Substitutions in a minibinder against a GAF domain-containing protein

The target was a GAF domain-containing protein with this sequence: MTDYALLARQLRALLDTRDWLTNSAQTSAFLMQELPELNWVGFYLQRQPQVLSLGPFQGKPACHPIPFSKGVCGAAARSRQTQRVDDVHAIADHIACDSASQSELVVPVIAEDGELWGVLDLDSPVTGRFSAEDQNGIEGLIEVFREQTELRSQP

The starting design was a 64-residue minibinder: QRRERTVEEFNDLVGLYTHLIKTYAGDPAMVRELKAQLRQVLREKNRAQGTNRDPDEIIEEQLQ

A model of the two together, with the target as the first chain:
């Protein structure tokens, strides 16, 4: 099973700068390497009000931009709460960028000023890939990312 | 603007690269790249701690 306490220590050791671009790129690669059964992982950033712009990622080319009104990523941005979807084809509001994706976890990333900086989006070709333990662990990894990274509300 | 790593962070990073080398053992090109990264980490550890341990000896110990 995934050892999220170990992953958190390793991510902290890996992130050796305060730069958001470097750290989000490294975090995307780290998660793609260390978490099994992912087909896409990356960040979307709020660079304009109420719109998510594509940031660093691993996987196939992705949809962009994503307005806050649409998709699992939009739901995470609007609610500022993690969205865990066991079956993306069972929801009407799914944005189908890659037909291989079956489940999705989207974690909001809150900037230092309390505003939404962006979201971390993880897709898997396996339904139910993300358990409550996975959600809690990945949220913990995002806390490491937030602590290590200088995040302003408009990257 | 790199920050200084602690001893524990160096050890955690060595552990990460050792794990990846084992994971990708069937891909010689990937192993070569991962070993190159691990050597760099170990050289940085030497510099930070004032030591001069041979990175290749440490890598061999980690992979036993």
């Amino acid at each position: 099973m995934t050892d999220y306490a170990l992953l958190a220590r390793q991510l902290r050791a890996l992130l050796d700068t305060r730069d958001w671009l470097t750290n989000s790129a490294q975090t995307s690669a780290f998660l793609m390497q260390e978490l099994p059964e992912l087909n896409w992982v990356g960040f979307y950033l709020q660079r304009q009000p109420q719109v998510l712009s594509l940031g660093p990622f691993q996987g196939k080319p992705a949809c962009h931009p994503i307005p806050f009104s649409k998709g699992v990523c939009g739901a995470a941005a609007r609610s500022r709460q993690t969205q865990r979807v066991d079956d993306v084809h069972a929801i009407a509001d799914h944005i189908a960028c890659d037909s291989a994706s079956q489940s999705e976890l989207v974690v909001p990333v809150i900037a230092e000023d309390g505003e939404l900086w962006g979201v971390l989006d993880l897709d898997s070709p396996v339904t139910g890939r993300f358990s409550a333990e996975d959600q809690n662990g990945i949220e913990g990894l995002i806390e490491v990312f937030r602590e290590q990274t200088e995040l302003r509300s408009q990257p | 603007q790199r920050r200084e790593r602690t001893v524990e962070e160096f050890n955690d990073l060595v552990g990460l690269y050792t794990h990846l080398i084992k994971t990708y053992a069937g891909d010689p090109a990937m192993v070569r790249e991962l070993k190159a990264q691990l050597r760099q980490v170990l050289r940085e550890k030497n510099r930070a701690q004032g030591t001069n341990r041979d990175p290749d000896e440490i890598i061999e110990e980690q992979l036993q």

All structures and effects described here came from computation rather than experiment.

Trial 1 made two substitutions in the binder, Arg2Asn and Glu9Leu. Arg2, in the N-terminal loop, had formed a salt bridge with target Asp16, and Glu9, in helix 1, had rested against target Ala13. According to the prediction, the pair made the binder far worse at holding the target. The variant could not be placed reliably. Neutral asparagine cannot form a salt bridge, which offered one likely reason, though either change could have been responsible.

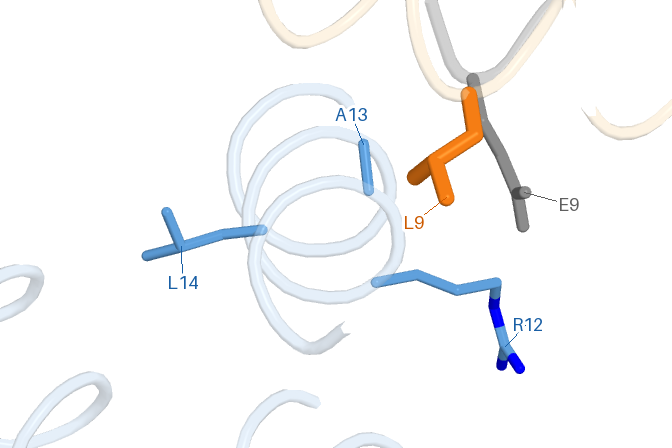
Glu9Leu is shown near target Arg12, Ala13 and Leu14, with the variant laid onto the earlier pose, the old side chain gray, the new one orange and target residues blue. These views use one predicted model apiece and draw its polar contacts as dashes; the text goes by what most predictions agree on, which may be fewer bonds.

Trial 2 applied Arg5Met, Leu20His and Tyr24His to the starting design. Loop residue Arg5 had lain against target Asp16, formed a salt bridge with it and hydrogen-bonded to the backbone of target Ala13. In helix 1, Leu20 had leaned on target Gln33, which Tyr24 only grazed. With these substitutions, contact with the target was expected to weaken greatly. No dependable bound structure emerged, perhaps because methionine offers neither the charge nor the hydrogen-bond donors of arginine.

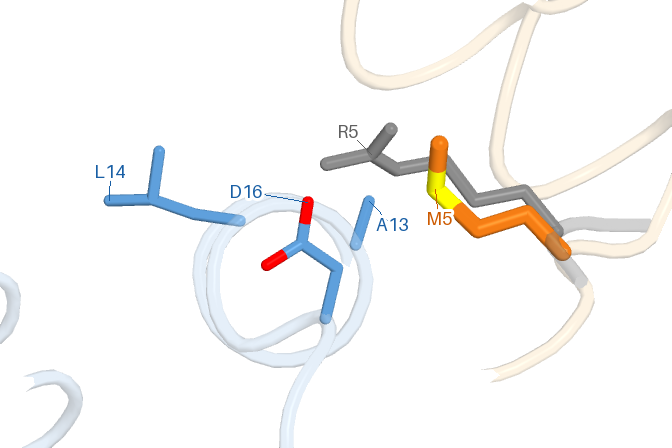
Arg5Met is shown with target Ala13, Leu14 and Asp16.

Trial 3 combined Phe10Leu in helix 1 with Ala36Asn in helix 2. Neither original residue had touched the target consistently. The variant's predicted binding outperformed that of the starting design, and it became the current lead. The new residues also made no lasting contact, but binder Arg5 gained a hydrogen bond to the backbone of target Leu14. A small adjustment within the binder may have seated its loop better.

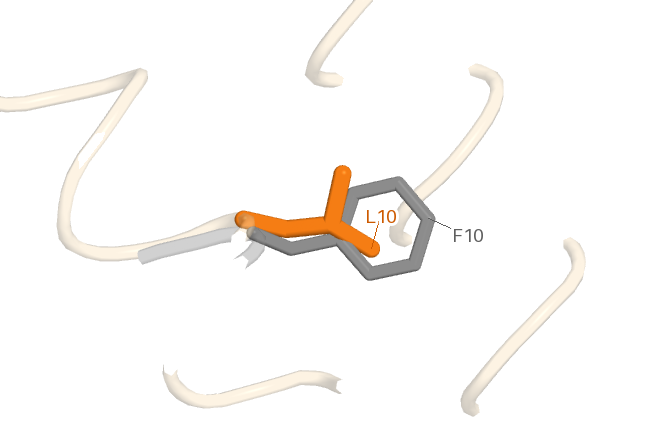
Phe10Leu is shown, with no target residue near enough to draw.

Trial 4 introduced Arg2Glu, Glu9Pro and Asp12Met. Arg2 had lain against target Asp16 in a salt bridge, while in helix 1 Glu9 had touched target Ala13 and Asp12 had paired with target Arg9. The prediction was that these changes left the binder much less able to hold the target, and its position was uncertain. Each was suspect: Glu2 could repel target Asp16, proline could distort the helix, and methionine removed a complementary charge.

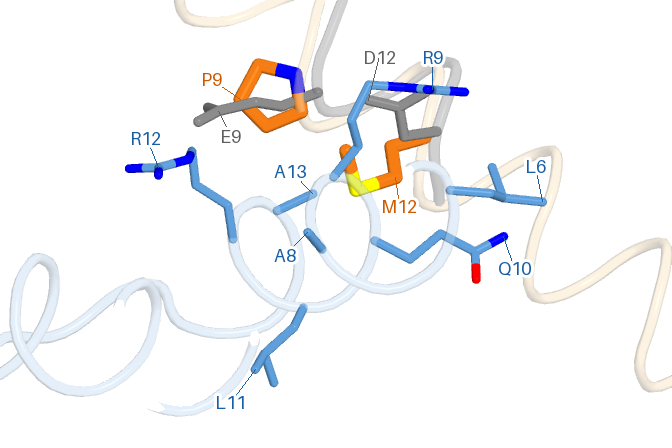
Asp12Met and Glu9Pro are overlaid on the earlier pose, near target residues including Arg9 and Ala13.

Trial 5 made His19Arg in helix 1, with Arg47Ala and Ala48Lys in helix 2. His19 had hydrogen-bonded to target Glu34, and the other two had lacked stable target contacts. When these were applied, modelled contact with the target strengthened, and the variant became the current lead. Arg19 formed a salt bridge with target Glu34, while Ala47 and Lys48 stayed out of the interface. A long, reliably positive side chain probably suited the glutamate better than a mostly neutral histidine, although that substitution was not tested alone.

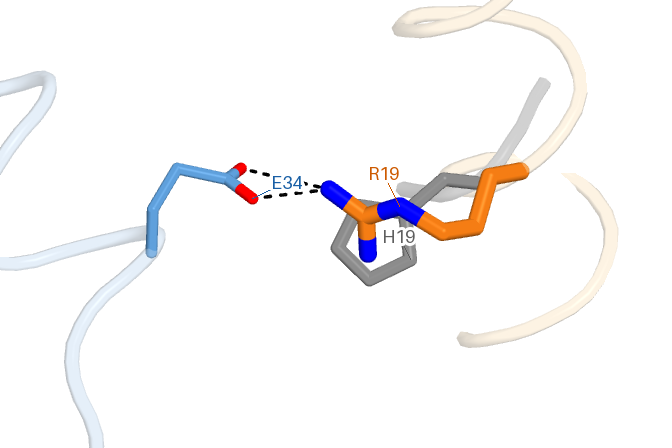
His19Arg is shown with target Glu34.

Trial 6 paired Glu9Leu with Leu16Phe in helix 1. Glu9 had touched target Ala13, and Leu16 had nestled against target Gln10 and Phe30. In predicted binding, the variant fell far short of the current lead, and no trustworthy pose was found. The phenylalanine ring may have been too bulky, but Glu9Leu, shared with trial 1, was also a candidate.

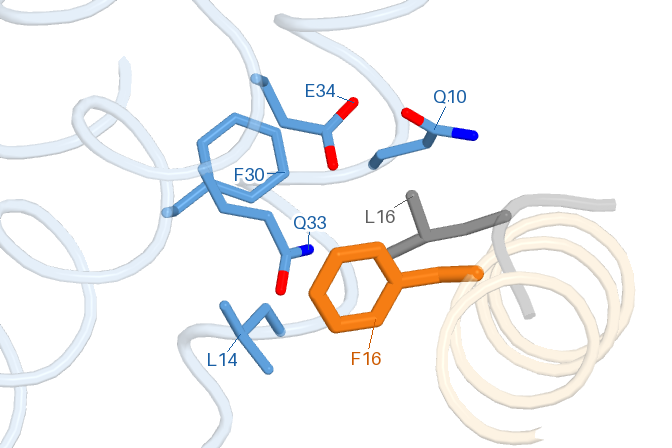
Leu16Phe is shown with target Gln10, Leu14, Phe30, Gln33 and Glu34.

Trial 7 made Val7Glu in helix 1 and Met30Lys in helix 2, at positions without persistent target contact. According to the prediction, they made the binder better at holding the target, and both were carried forward in the current lead. Neither new residue engaged the target, so contacts did not explain the gain. Charged side chains may simply have suited these sites in the binder's fold better than hydrophobic ones.

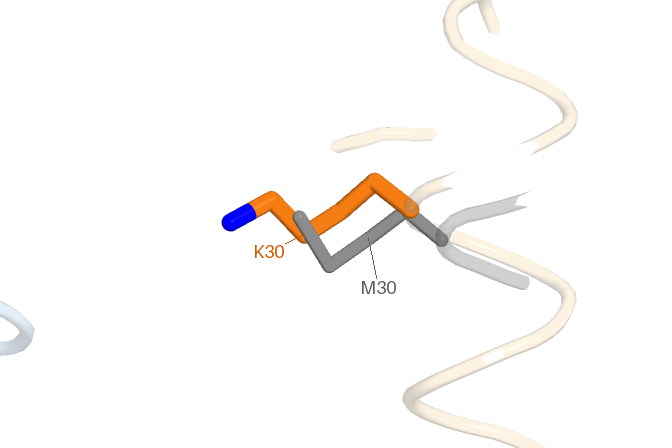
Met30Lys is shown, with no target residue within drawing range.

Trial 8 combined Arg5Lys, Glu9Tyr and Tyr17Glu. Arg5 had engaged target Asp16 and the backbone of target Ala13 and Leu14. Glu9 had met target Ala13, and Tyr17, further along helix 1, had brushed target Leu14. Contact with the target was expected to weaken sharply, and the complex could not be modelled with confidence. Lysine keeps the charge but lacks arginine's broad array of hydrogen-bond donors, which may have contributed.

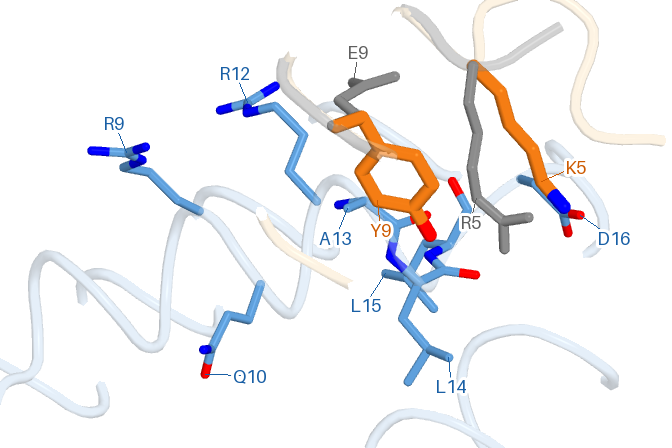
Arg5Lys and Glu9Tyr are overlaid on the earlier pose, near target residues including Ala13, Leu14 and Asp16.

Trial 9 introduced Arg2Lys, Gly15Asn and Leu16Val. Arg2 had paired with target Asp16, Gly15 in helix 1 had had no regular target partner, and Leu16 had touched target Gln10 and Phe30. The variant's computed binding greatly underperformed the current lead's. Without a reliable pose the cause stayed open, though the shorter valine might not have reached target Phe30.

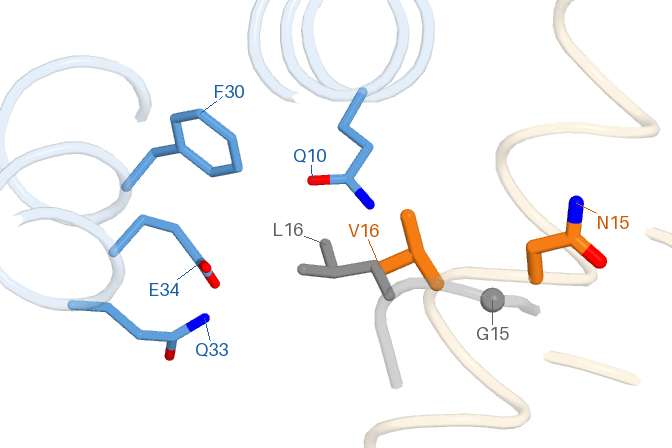
Leu16Val and Gly15Asn are shown with target Gln10, Phe30, Gln33 and Glu34.

Trial 10 made Gln1His, Glu7Pro and Arg19His. The terminal Gln1 had grazed target Asp16 and Thr17, Glu7 had made no lasting target contact, and Arg19 had formed a salt bridge with target Glu34. The set was predicted to make the binder far worse at holding the target. Contacts at binder positions 1 and 7 were unchanged, but His19 offered only a hydrogen bond to target Glu34, and binder Asp12 lost its packing against target Arg9. The missing salt bridge and a proline in helix 1 were both plausible causes.

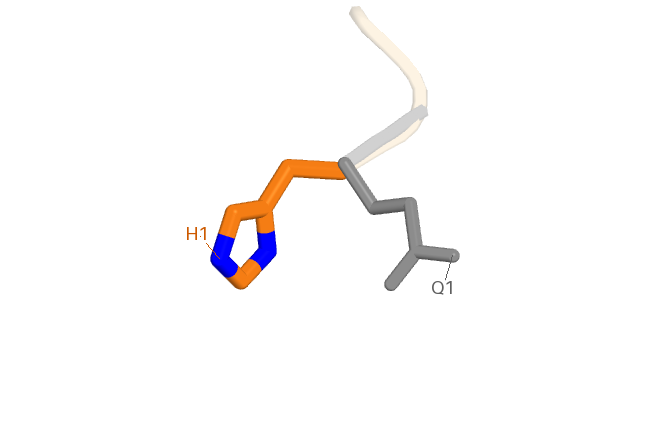
Gln1His is shown, with no target residue close enough to include.

Trial 11 paired Gln1Asn with Arg3Ala in the loop. Gln1 had brushed target Asp16 and Thr17. Arg3 had hydrogen-bonded to the backbone of target Arg12 and Leu15, and had lain against target Asp16, sharing a backbone-to-backbone hydrogen bond with it. With both applied, predicted contact with the target weakened greatly. Asn1 only skimmed target Arg18, and Ala3 kept no consistent contact. Binder Arg2 traded its salt bridge for contact with target Thr17 and a hydrogen bond to the backbone of target Leu15. This suggested that Arg3 had held the loop in position.

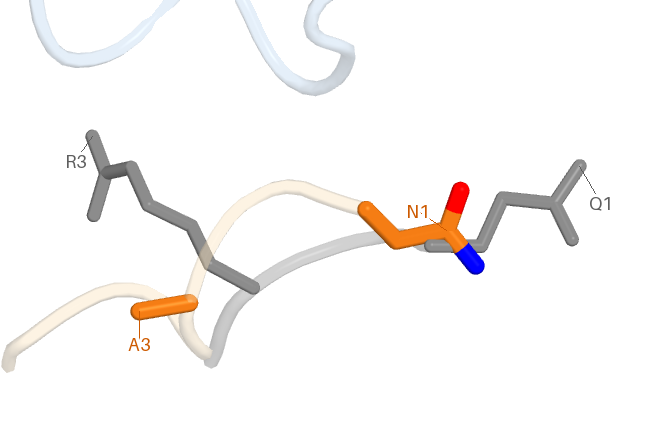
Arg3Ala and Gln1Asn are shown with the old binder laid onto the new pose and no target residue near enough to draw.

Trial 12 combined Arg3Leu, Arg5Lys and Leu13Met. Both arginines had engaged target Asp16 and the nearby target backbone, while Leu13 in helix 1 had sat against target Ala13 and Leu14. The variant's modelled binding trailed the current lead's by a wide margin, and its placement was unresolved. Removing both arginines probably disrupted the loop's hydrogen bonds, and any effect of Met13 could not be separated.

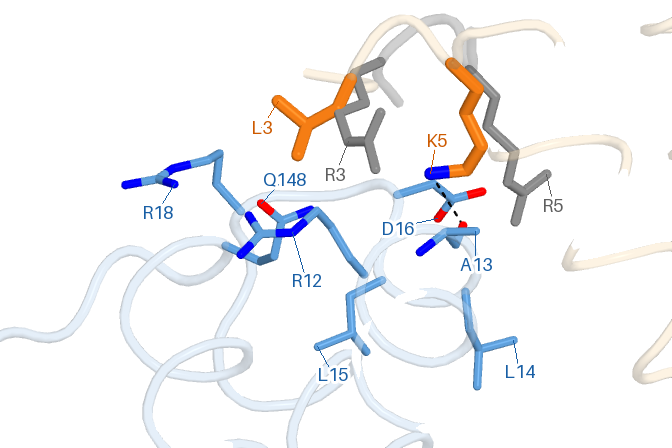
Arg3Leu and Arg5Lys are shown with target residues including Arg12 through Asp16.

Trial 13 made Gln1Asn, Arg3His and Leu20His. Gln1 had lightly touched target Asp16 and Thr17, Arg3 had engaged target Arg12, Leu15 and Asp16, and Leu20 had leaned on target Gln33. By the prediction, the binder became much worse at holding the target. Asn1 kept the light contacts. His3 retained the interactions with target Asp16 but lost the hydrogen bonds to target Arg12 and Leu15. His20 still met target Gln33 and added hydrogen bonds to it and to target Glu34, which apparently could not make up for those lost in the loop.

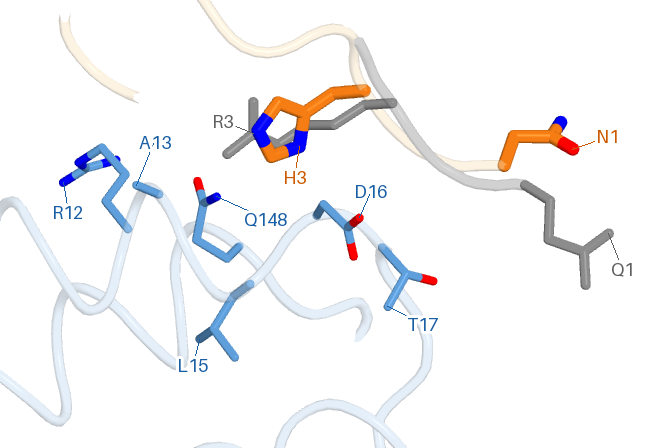
Arg3His and Gln1Asn are shown with target residues including Arg12, Leu15, Asp16 and Thr17.

Trial 14 introduced Lys22Arg, Gln40Arg and Pro55Val in helices 1, 2 and 3, respectively. None of the original residues had steadily touched the target. Contact with the target was expected to persist roughly unchanged, and the current lead was kept. The new residues also stayed clear of the interface, which probably explained the tolerance.

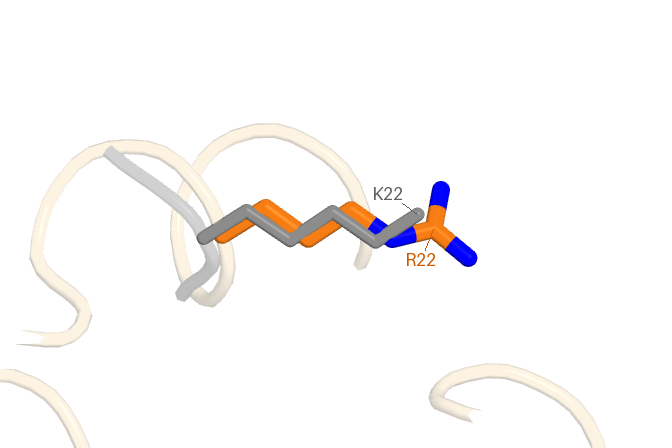
Lys22Arg is shown, with no target residue close enough to appear.

Trial 15 made Asp12Gln, Leu16Thr and Arg19Asn along one face of helix 1. Asp12 and Arg19 had formed salt bridges with target Arg9 and Glu34, respectively, flanking the contact of Leu16 with target Gln10 and Phe30. Predicted binding fell far below that of the current lead, and no credible arrangement emerged. Neutralizing both charges while making the central residue smaller and more polar likely stripped this face of much of its complementarity.

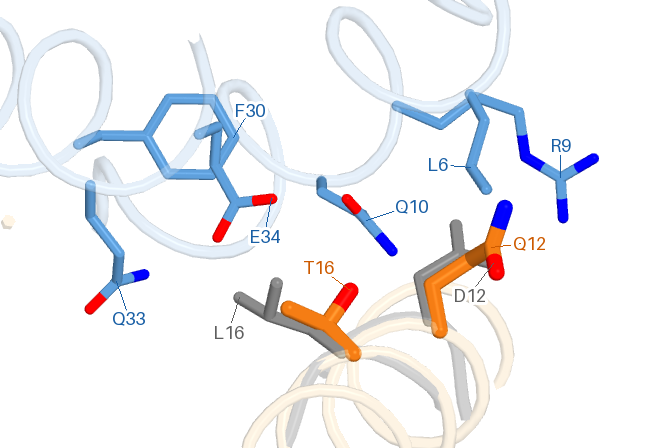
Leu16Thr and Asp12Gln are overlaid on the earlier pose, near target residues including Arg9, Gln10 and Phe30.

Trial 16 paired Arg5His with Leu16Thr. Arg5 had engaged target Ala13, Leu14 and Asp16, and Leu16 had rested on target Gln10 and Phe30. According to the prediction, the pair made the binder far worse at holding the target. Its new contacts could not be established, but shorter side chains may have loosened the loop and the helix together.

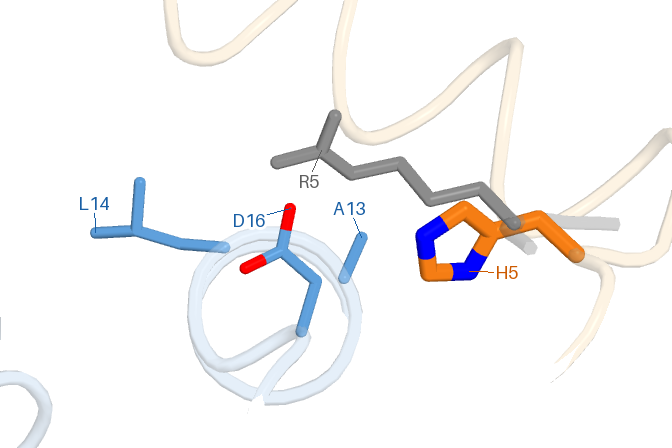
Arg5His is shown with target Ala13, Leu14 and Asp16.

Trial 17 combined Arg3Pro with Leu20Gly. Arg3 had hydrogen-bonded to target Arg12, Leu15 and Asp16, and Leu20 had touched target Gln33. When these were applied, computed contact with the target weakened severely. Neither new residue maintained a target contact. Binder Arg2 lost its salt bridge, and binder Asp12 its packing against target Arg9. New contacts from binder Arg2, Leu16 and Tyr24 to target Leu15, Glu34 and Gln33, respectively, apparently did not compensate. Proline lacks both arginine's charged group and a backbone NH, so the loop probably slipped, much as in trial 11.

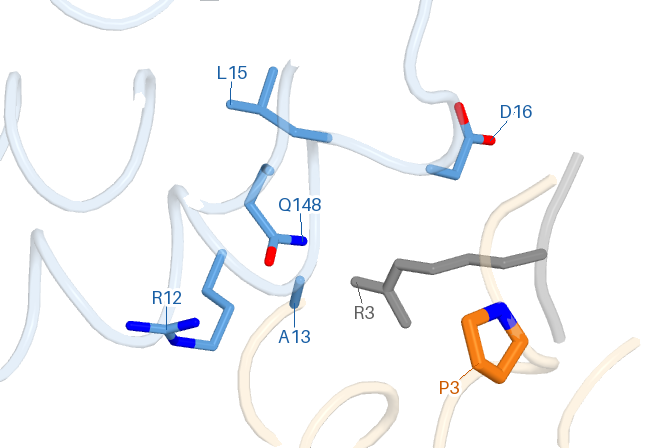
Arg3Pro is shown with target Arg12, Ala13, Leu15, Asp16 and Gln148.

The best design overall came from trial 7 and was predicted to bind far better than the start, with a confidently modelled interface. It carried Val7Glu, Phe10Leu, His19Arg, Met30Lys, Ala36Asn, Arg47Ala and Ala48Lys.

Its sequence was: QRRERTEEELNDLVGLYTRLIKTYAGDPAKVRELKNQLRQVLREKNAKQGTNRDPDEIIEEQLQ

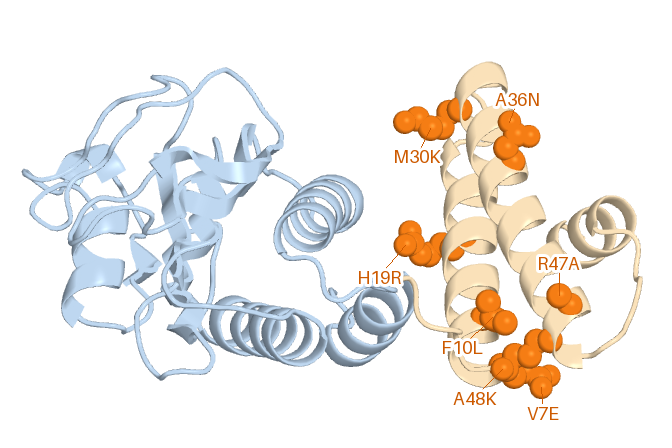
The whole final complex is shown with the target pale blue, the binder pale orange and side chains that differ from the start as orange spheres.

For this target, the predictions favored a binder loop with arginines at positions 2, 3 and 5. Arg2 and Arg5 paired with target Asp16, while Arg3 and Arg5 hydrogen-bonded to the target backbone from Arg12 to Leu15. Along binder helix 1, they favored Glu9 against target Ala13, and leucines at 13, 16 and 20 against a target surface formed by Gln10, Ala13, Leu14, Phe30 and Gln33. Complementary charges completed that face, with binder Asp12 opposite target Arg9 and binder Arg19 opposite target Glu34.

The predictions disfavored variants that replaced the loop arginines, even with lysine, altered binder Glu9, Asp12 or the interface leucines, or put proline in helix 1. Because substitutions always came in groups, these preferences remained inferences for any single position. Every predicted gain preserved that core and included changes away from the interface.